The target is the integron-associated effector binding protein domain-containing protein from Erysipelothrix.

Target sequence: MNLYLLETVRTNNFTDPEMVSKITGLWQSLQTLEPPLEGNVYGVYSDYESDYKGDYSFAIATTEPRSQMSIPIFAGMNYTKFAVETDVAATWAFIWDLEESGELHRAYTVDFESYQPDGSVVIYIAIQ

Starting minibinder: NNLFYYYILSSIMIAIEALRRKKRDDGGDDGDEIEKRLKSLEKMLDDYEAQFEEYREREAAAQ

Predicted complex (target, then binder):
């Protein structure tokens, strides 16, 4: 599938005091998008500086060709997925614990969150 | 709107988790500044949780 990126921001969870405003600003812009997105909505993490403590690029994305910027996701790419059970932040904290313990070997290529219309969320992590 | 609130809450909670790890890992170098940022984010989280609860109540009443 192709993930067509809307607007992209550059941030850091640990050092950027504007991280929350940058991310929420993207979701606010989505509220005025015409026509509204249908189907799955994606949160795409790319251009990692290093590991999860480094700078990254984030964009909201769709499989609808709403932009000229896309990231291809092929069926042969190595991903593991985490179904979100409590909340997205707790799932990321669990992922960070797994990579710190050496149980998860992240590729740090492109990762994404998949938001289904039924409200379910799955996080896809690229692995080595 | 559920998606909008979900993202706002999630991003605030991620920022809180990241700052908690930074405070533990850095040994308190910027501990006062990190603590100020944590308190501000915790208040923001509480405020948005209340707004989301009001939104869900309106949605349920409109069913």
């Amino acid at each position: 599938m192709n993930l067509y990126l809307l607007e992209t921001v550059r941030t850091n969870n640990f050092t950027d005091p504007e991280m929350v405003s940058k991310i929420t600003g993207l979701w606010q812009s989505l509220q005025t998008l015409e026509p509204p997105l249908e189907g799955n909505v994606y949160g795409v993490y790319s251009d990692y500086e290093s590991d999860y403590k480094g700078d990254y690029s984030f964009a909201i994305a769709t499989t609808e060709p709403r932009s000229q910027m896309s990231i291809p996701i092929f069926a042969g790419m190595n991903y593991t997925k985490f179904a979100v059970e409590t909340d997205v932040a707790a799932t990321w904290a669990f992922i960070w614990d797994l990579e710190e313990s050496g149980e998860l070997h992240r590729a740090y290529t492109v990762d994404f969150e998949s938001y289904q219309p039924d409200g379910s969320v799955v996080i896809y992590i690229a692995i080595q | 709107n559920n998606l909008f609130y979900y993202y706002i809450l999630s991003s605030i909670m991620i920022a809180i988790e990241a700052l908690r790890r930074k405070k533990r890992d850095d040994g308190g170098d910027d501990g006062d500044e990190i603590e100020k940022r944590l308190k501000s984010l915790e208040k923001m989280l509480d405020d948005y949780e209340a707004q989301f609860e009001e939104y869900r109540e309106r949605e349920a009443a409109a069913q």

All structures and effects on binding described here are computed predictions, not measurements.

Suppose N1S/A18L is introduced into the binder. What happens to its binding? It is predicted to improve. On the binder's first helix, A18 touches target N13 and F14, while leucine also reaches Y52 and W96. Filling this aromatic patch plausibly helps, although N1S, which removes a faint contact with target Q31, cannot be judged separately. Both mutations enter the template, the best design so far.

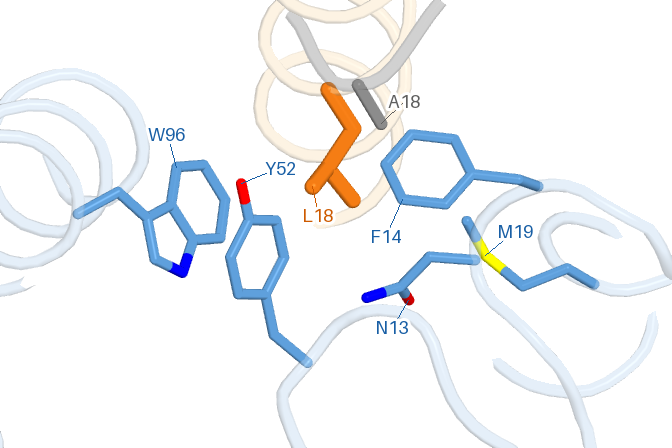
A18L, with the old side chain gray, the new one orange, and target N13, F14, Y52 and W96 blue. Only one of the repeated predictions is pictured each time, with dashes for its possible hydrogen bonds; the text counts only contacts that most of the models share.

Is this binder improved by R21Y/L41W? It appears not; predicted binding worsens sharply. Binder R21 forms salt bridges with target D97 and E100. Tyrosine trades both for a hydrogen bond to the backbone of target W96, probably a poor exchange beside two acids. Binder W41 adds target M19 to its V20 contact, but the pair is discarded.

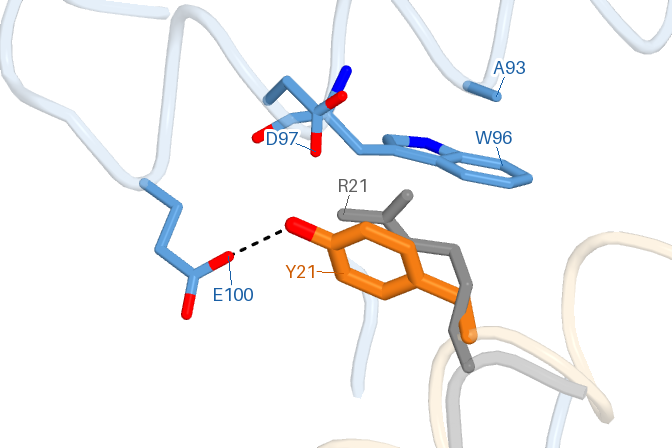
R21Y beside target W96, D97 and E100.

What is I8A/R37M likely to do to binding? Likely diminish it greatly. Alanine only grazes target T24, where isoleucine sits snugly, and methionine loses the hydrogen bond from binder R37 to the backbone of target F14. Either loss could be responsible.

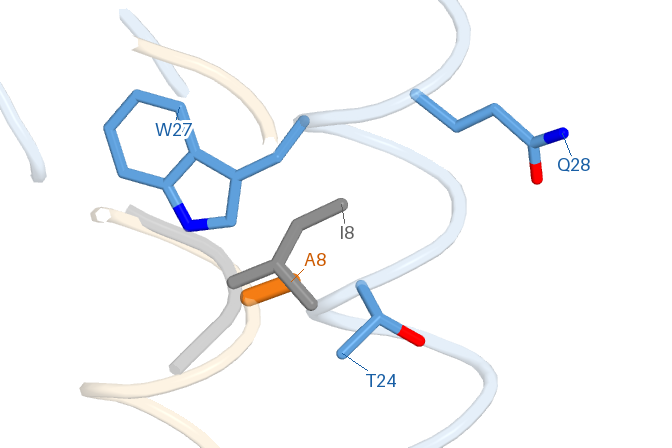
I8A beside target T24, W27 and Q28.

Is binding to the target worse or better with F4I/L18Q? Much worse, by prediction. Binder I4 reaches more of the target, adding W27 and L30. Binder Q18 hydrogen-bonds to target N13 but leaves Y52, and its polar amide may suit those aromatic surroundings less than leucine does.

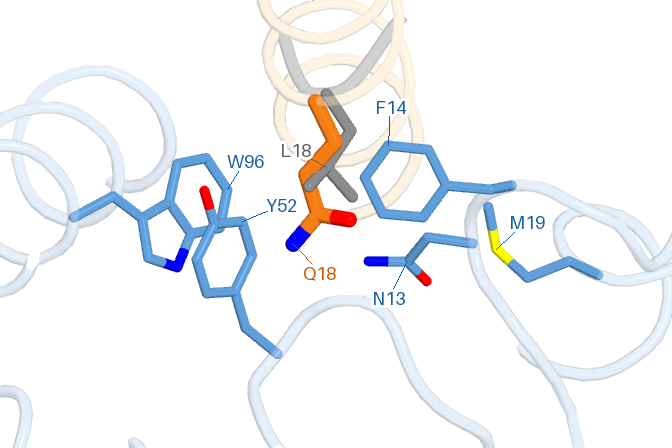
L18Q among target N13, F14, Y52 and W96.

Suppose the binder receives S10L/L18Y. What happens to binding? It probably weakens severely, and the binder can no longer be placed reliably. In the template, S10 lies against target V88 and L18 occupies the aromatic patch. Both replacements are bulkier, so crowding is possible, though there are no dependable contacts to confirm it.

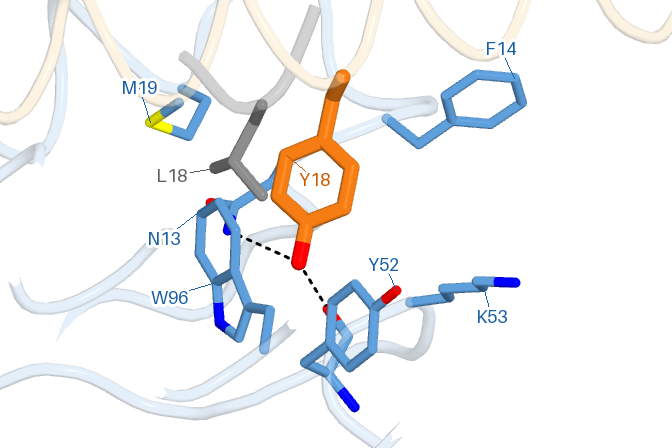
L18Y with target F14, Y52, K53 and W96.

Does I8M/L18E improve this binder? Apparently not; modelled binding worsens. Binder M8 keeps target T24 and adds W27. Binder E18 hydrogen-bonds to target N13 but loses F14. As with glutamine, one polar bond may not repay the cost of drawing a water-loving group in among aromatic rings.

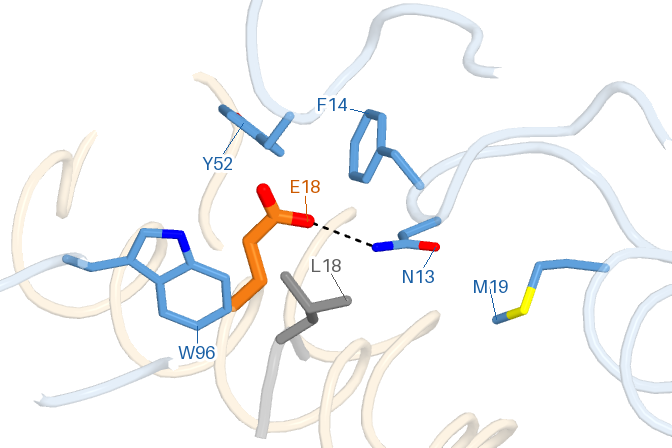
L18E among target N13, F14, Y52 and W96.

What should we expect S10Y/E17W to do to binding? Likely reduce it drastically, leaving no trustworthy bound arrangement. Large rings replace binder S10, beside target V88, and binder E17, against target A93 and W96. One or both sites may lack the room.

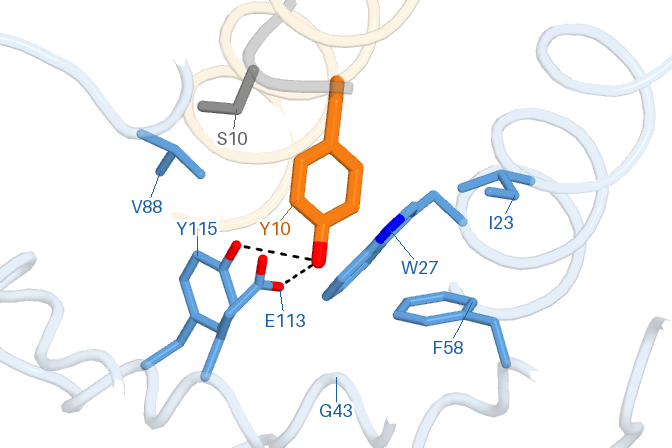
S10Y with target W27, V88, E113 and Y115.

Is binding worse or better with F4V/E17A? Better, as computed. Binder V4 retains phenylalanine's contact with target Q31. Binder A17 merely brushes target A89 and W96, whereas glutamate rests on A93 and W96. No added packing explains the gain, though removing a charge from a close interface may help. Both mutations join the template, with their separate contributions unknown.

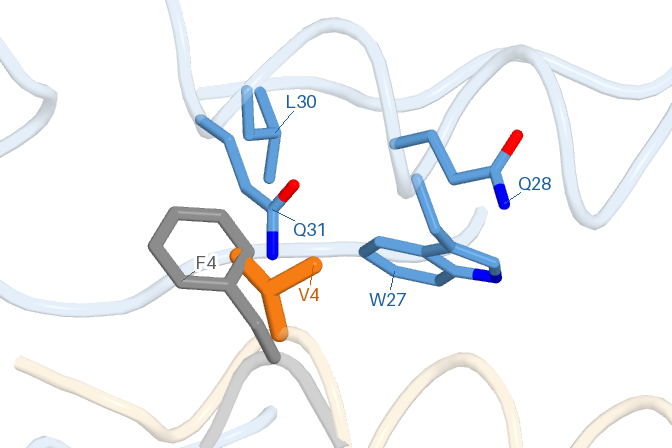
F4V beside target W27, Q28, L30 and Q31.

Suppose we introduce S10N/E53A. What becomes of binding? Probably little changes. Binder N10 meets target V88 just as serine does, suggesting that a modest polar residue fits there. Binder position 53 makes no lasting target contact in either form. The template stays as it is.

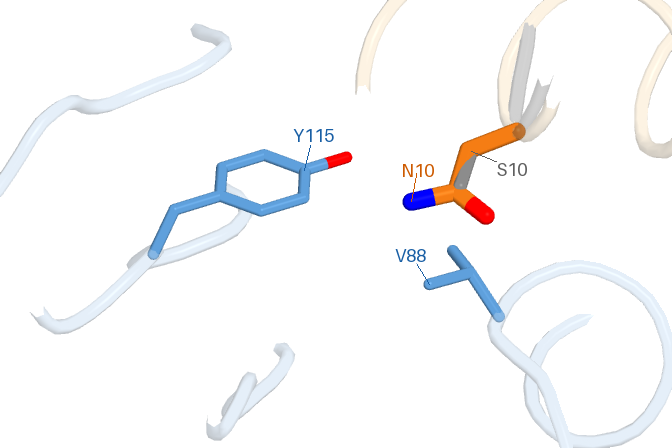
S10N beside target V88 and Y115.

Is the binder improved by V4P/R37M? It appears not; predicted binding falls steeply. Binder P4 keeps target Q31 and adds W27, but proline may disturb the helix. This variant also loses the hydrogen bond from binder R37 to target F14, along with binder M44's contact with target V20.

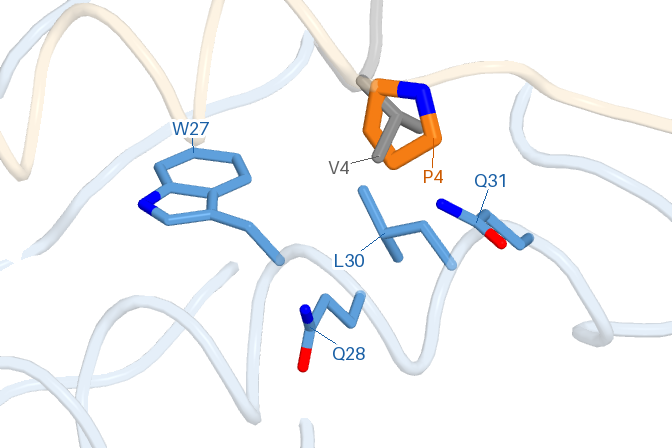
V4P beside target W27 and Q31.

What is A17L/K22G likely to do to binding? Likely weaken it greatly, and no convincing complex emerges. Leucine puts bulk back at binder position 17, while glycine removes the side chain that rests on target F14. Glycine also tends to loosen helices, so several explanations remain open.

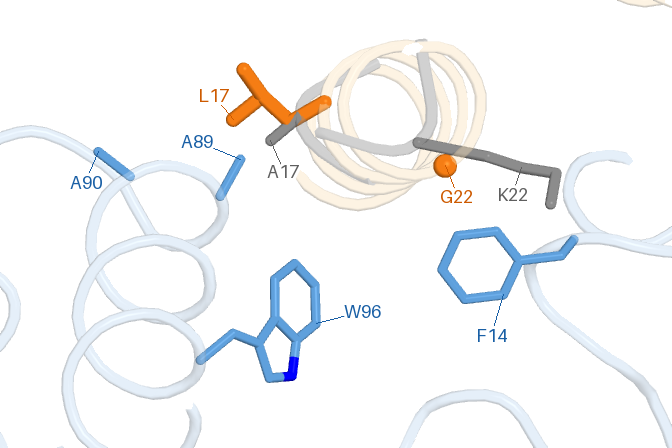
A17L and K22G with target F14, A89, A90 and W96.

Is binding to the target worse or better with Y5F/I8L? Worse, in the prediction. Binder position 5 loses a glancing contact with target Q31, while binder L8 keeps target T24 and Q28 and adds W27. These contacts do not explain the decline, though isoleucine's shape may simply fit better.

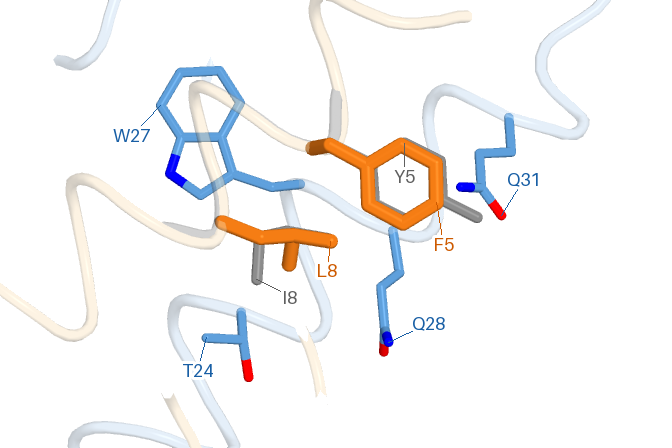
I8L and Y5F beside target T24, W27, Q28 and Q31.

Suppose I14P/R58K is introduced. How does binding respond? It probably becomes far weaker, and the binder's placement turns uncertain. Binder I14 nestles against target V88, A89 and W92, whereas binder R58 has no stable partner on the target. Proline is the likelier cause, since it both removes that hydrophobic side chain and tends to kink a helix.

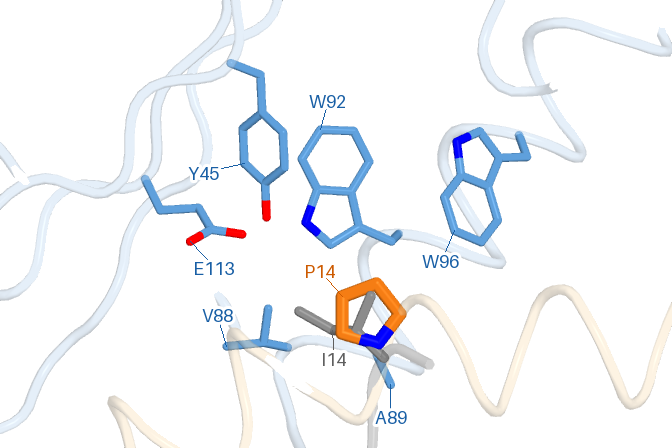
I14P with target V88, A89 and W92.

Does V4F/R37M improve the binder? Apparently not; computed binding worsens. The restored binder F4 spreads from target Q31 onto W27 and Q28, but binder M37 again leaves the backbone of target F14. R37M has now accompanied three different mutations in three declines, which suggests that this hydrogen bond matters.

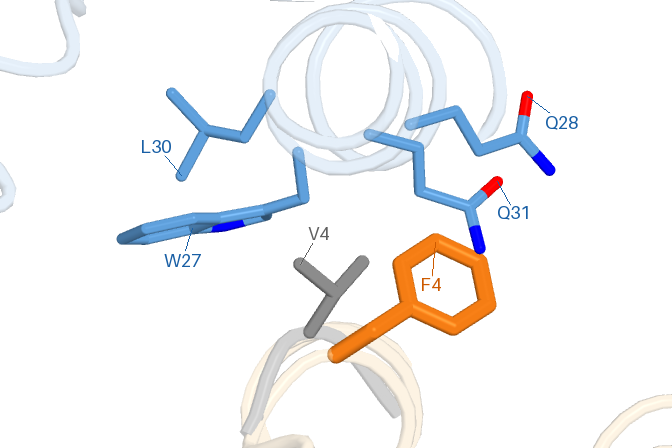
V4F beside target W27, Q28 and Q31.

What is Y6R/L41A likely to do to binding? Likely very little. Binder position 6 gives up target Y115 and V121, and position 41 gives up target V20. Those contacts may be dispensable, or offset by new ones: binder I12 meets target T24, binder A15 meets target M19, and binder R37 hydrogen-bonds to the backbone of target N13. Neither mutation is kept.

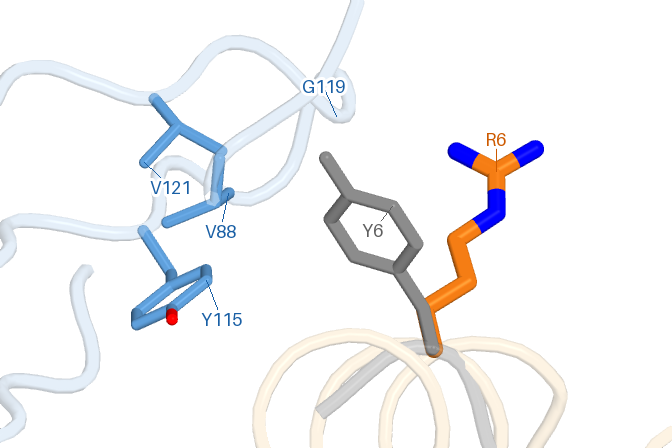
Y6R beside target Y115, G119 and V121.

Is binding worse or better with A15Y/R37W? Far worse, as modelled. Binder Y15 presses against target M19 and V20, which alanine only skims. Binder W37 lies against target F14 but lacks arginine's hydrogen bond to its backbone. Extra packing may be no substitute for that bond, or the rings may crowd the interface.

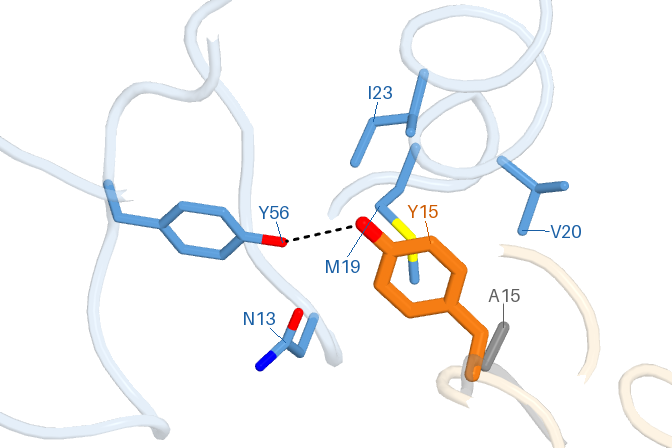
A15Y beside target M19, V20 and I23.

The best design overall carries N1S/F4V/E17A/A18L and is predicted to bind far better than the starting minibinder.

Final sequence: SNLVYYYILSSIMIAIALLRRKKRDDGGDDGDEIEKRLKSLEKMLDDYEAQFEEYREREAAAQ

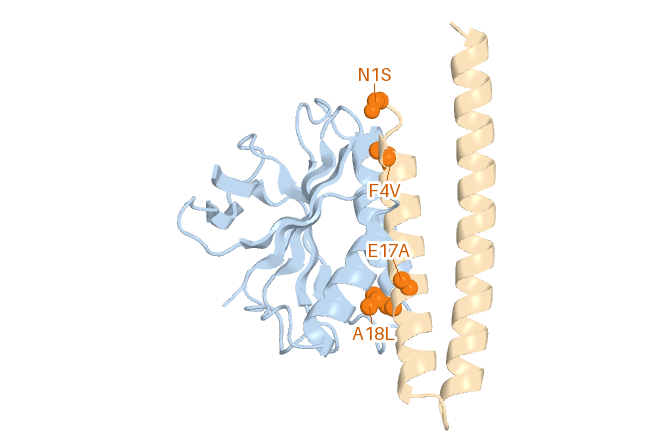
The final complex, with the target pale blue, the binder pale orange and the side chains that differ from the start as orange spheres.

So what does this target want from a binder? The predictions favor a first helix with a largely hydrophobic face: Y7 against target W27, L30, V41 and Y115; I8 against target T24 and Q28; I14 against target V88, A89 and W92; and L18 among target F14, Y52 and W96. Polar contacts complete the fit. Binder S11 hydrogen-bonds to target W27, binder R21 pairs with target D97 and E100, and R37 reaches from the binder's second helix to the backbone of target F14. Compact side chains are favored elsewhere on the binder: valine at 4, serine or asparagine at 10, and alanine at 17.

The predictions disfavor variants that replace either interface arginine or I8, make position 18 polar, add bulk at 10, 15 or 17, or put proline or glycine in the first helix. Because every variant pairs two mutations, each of these preferences remains an inference.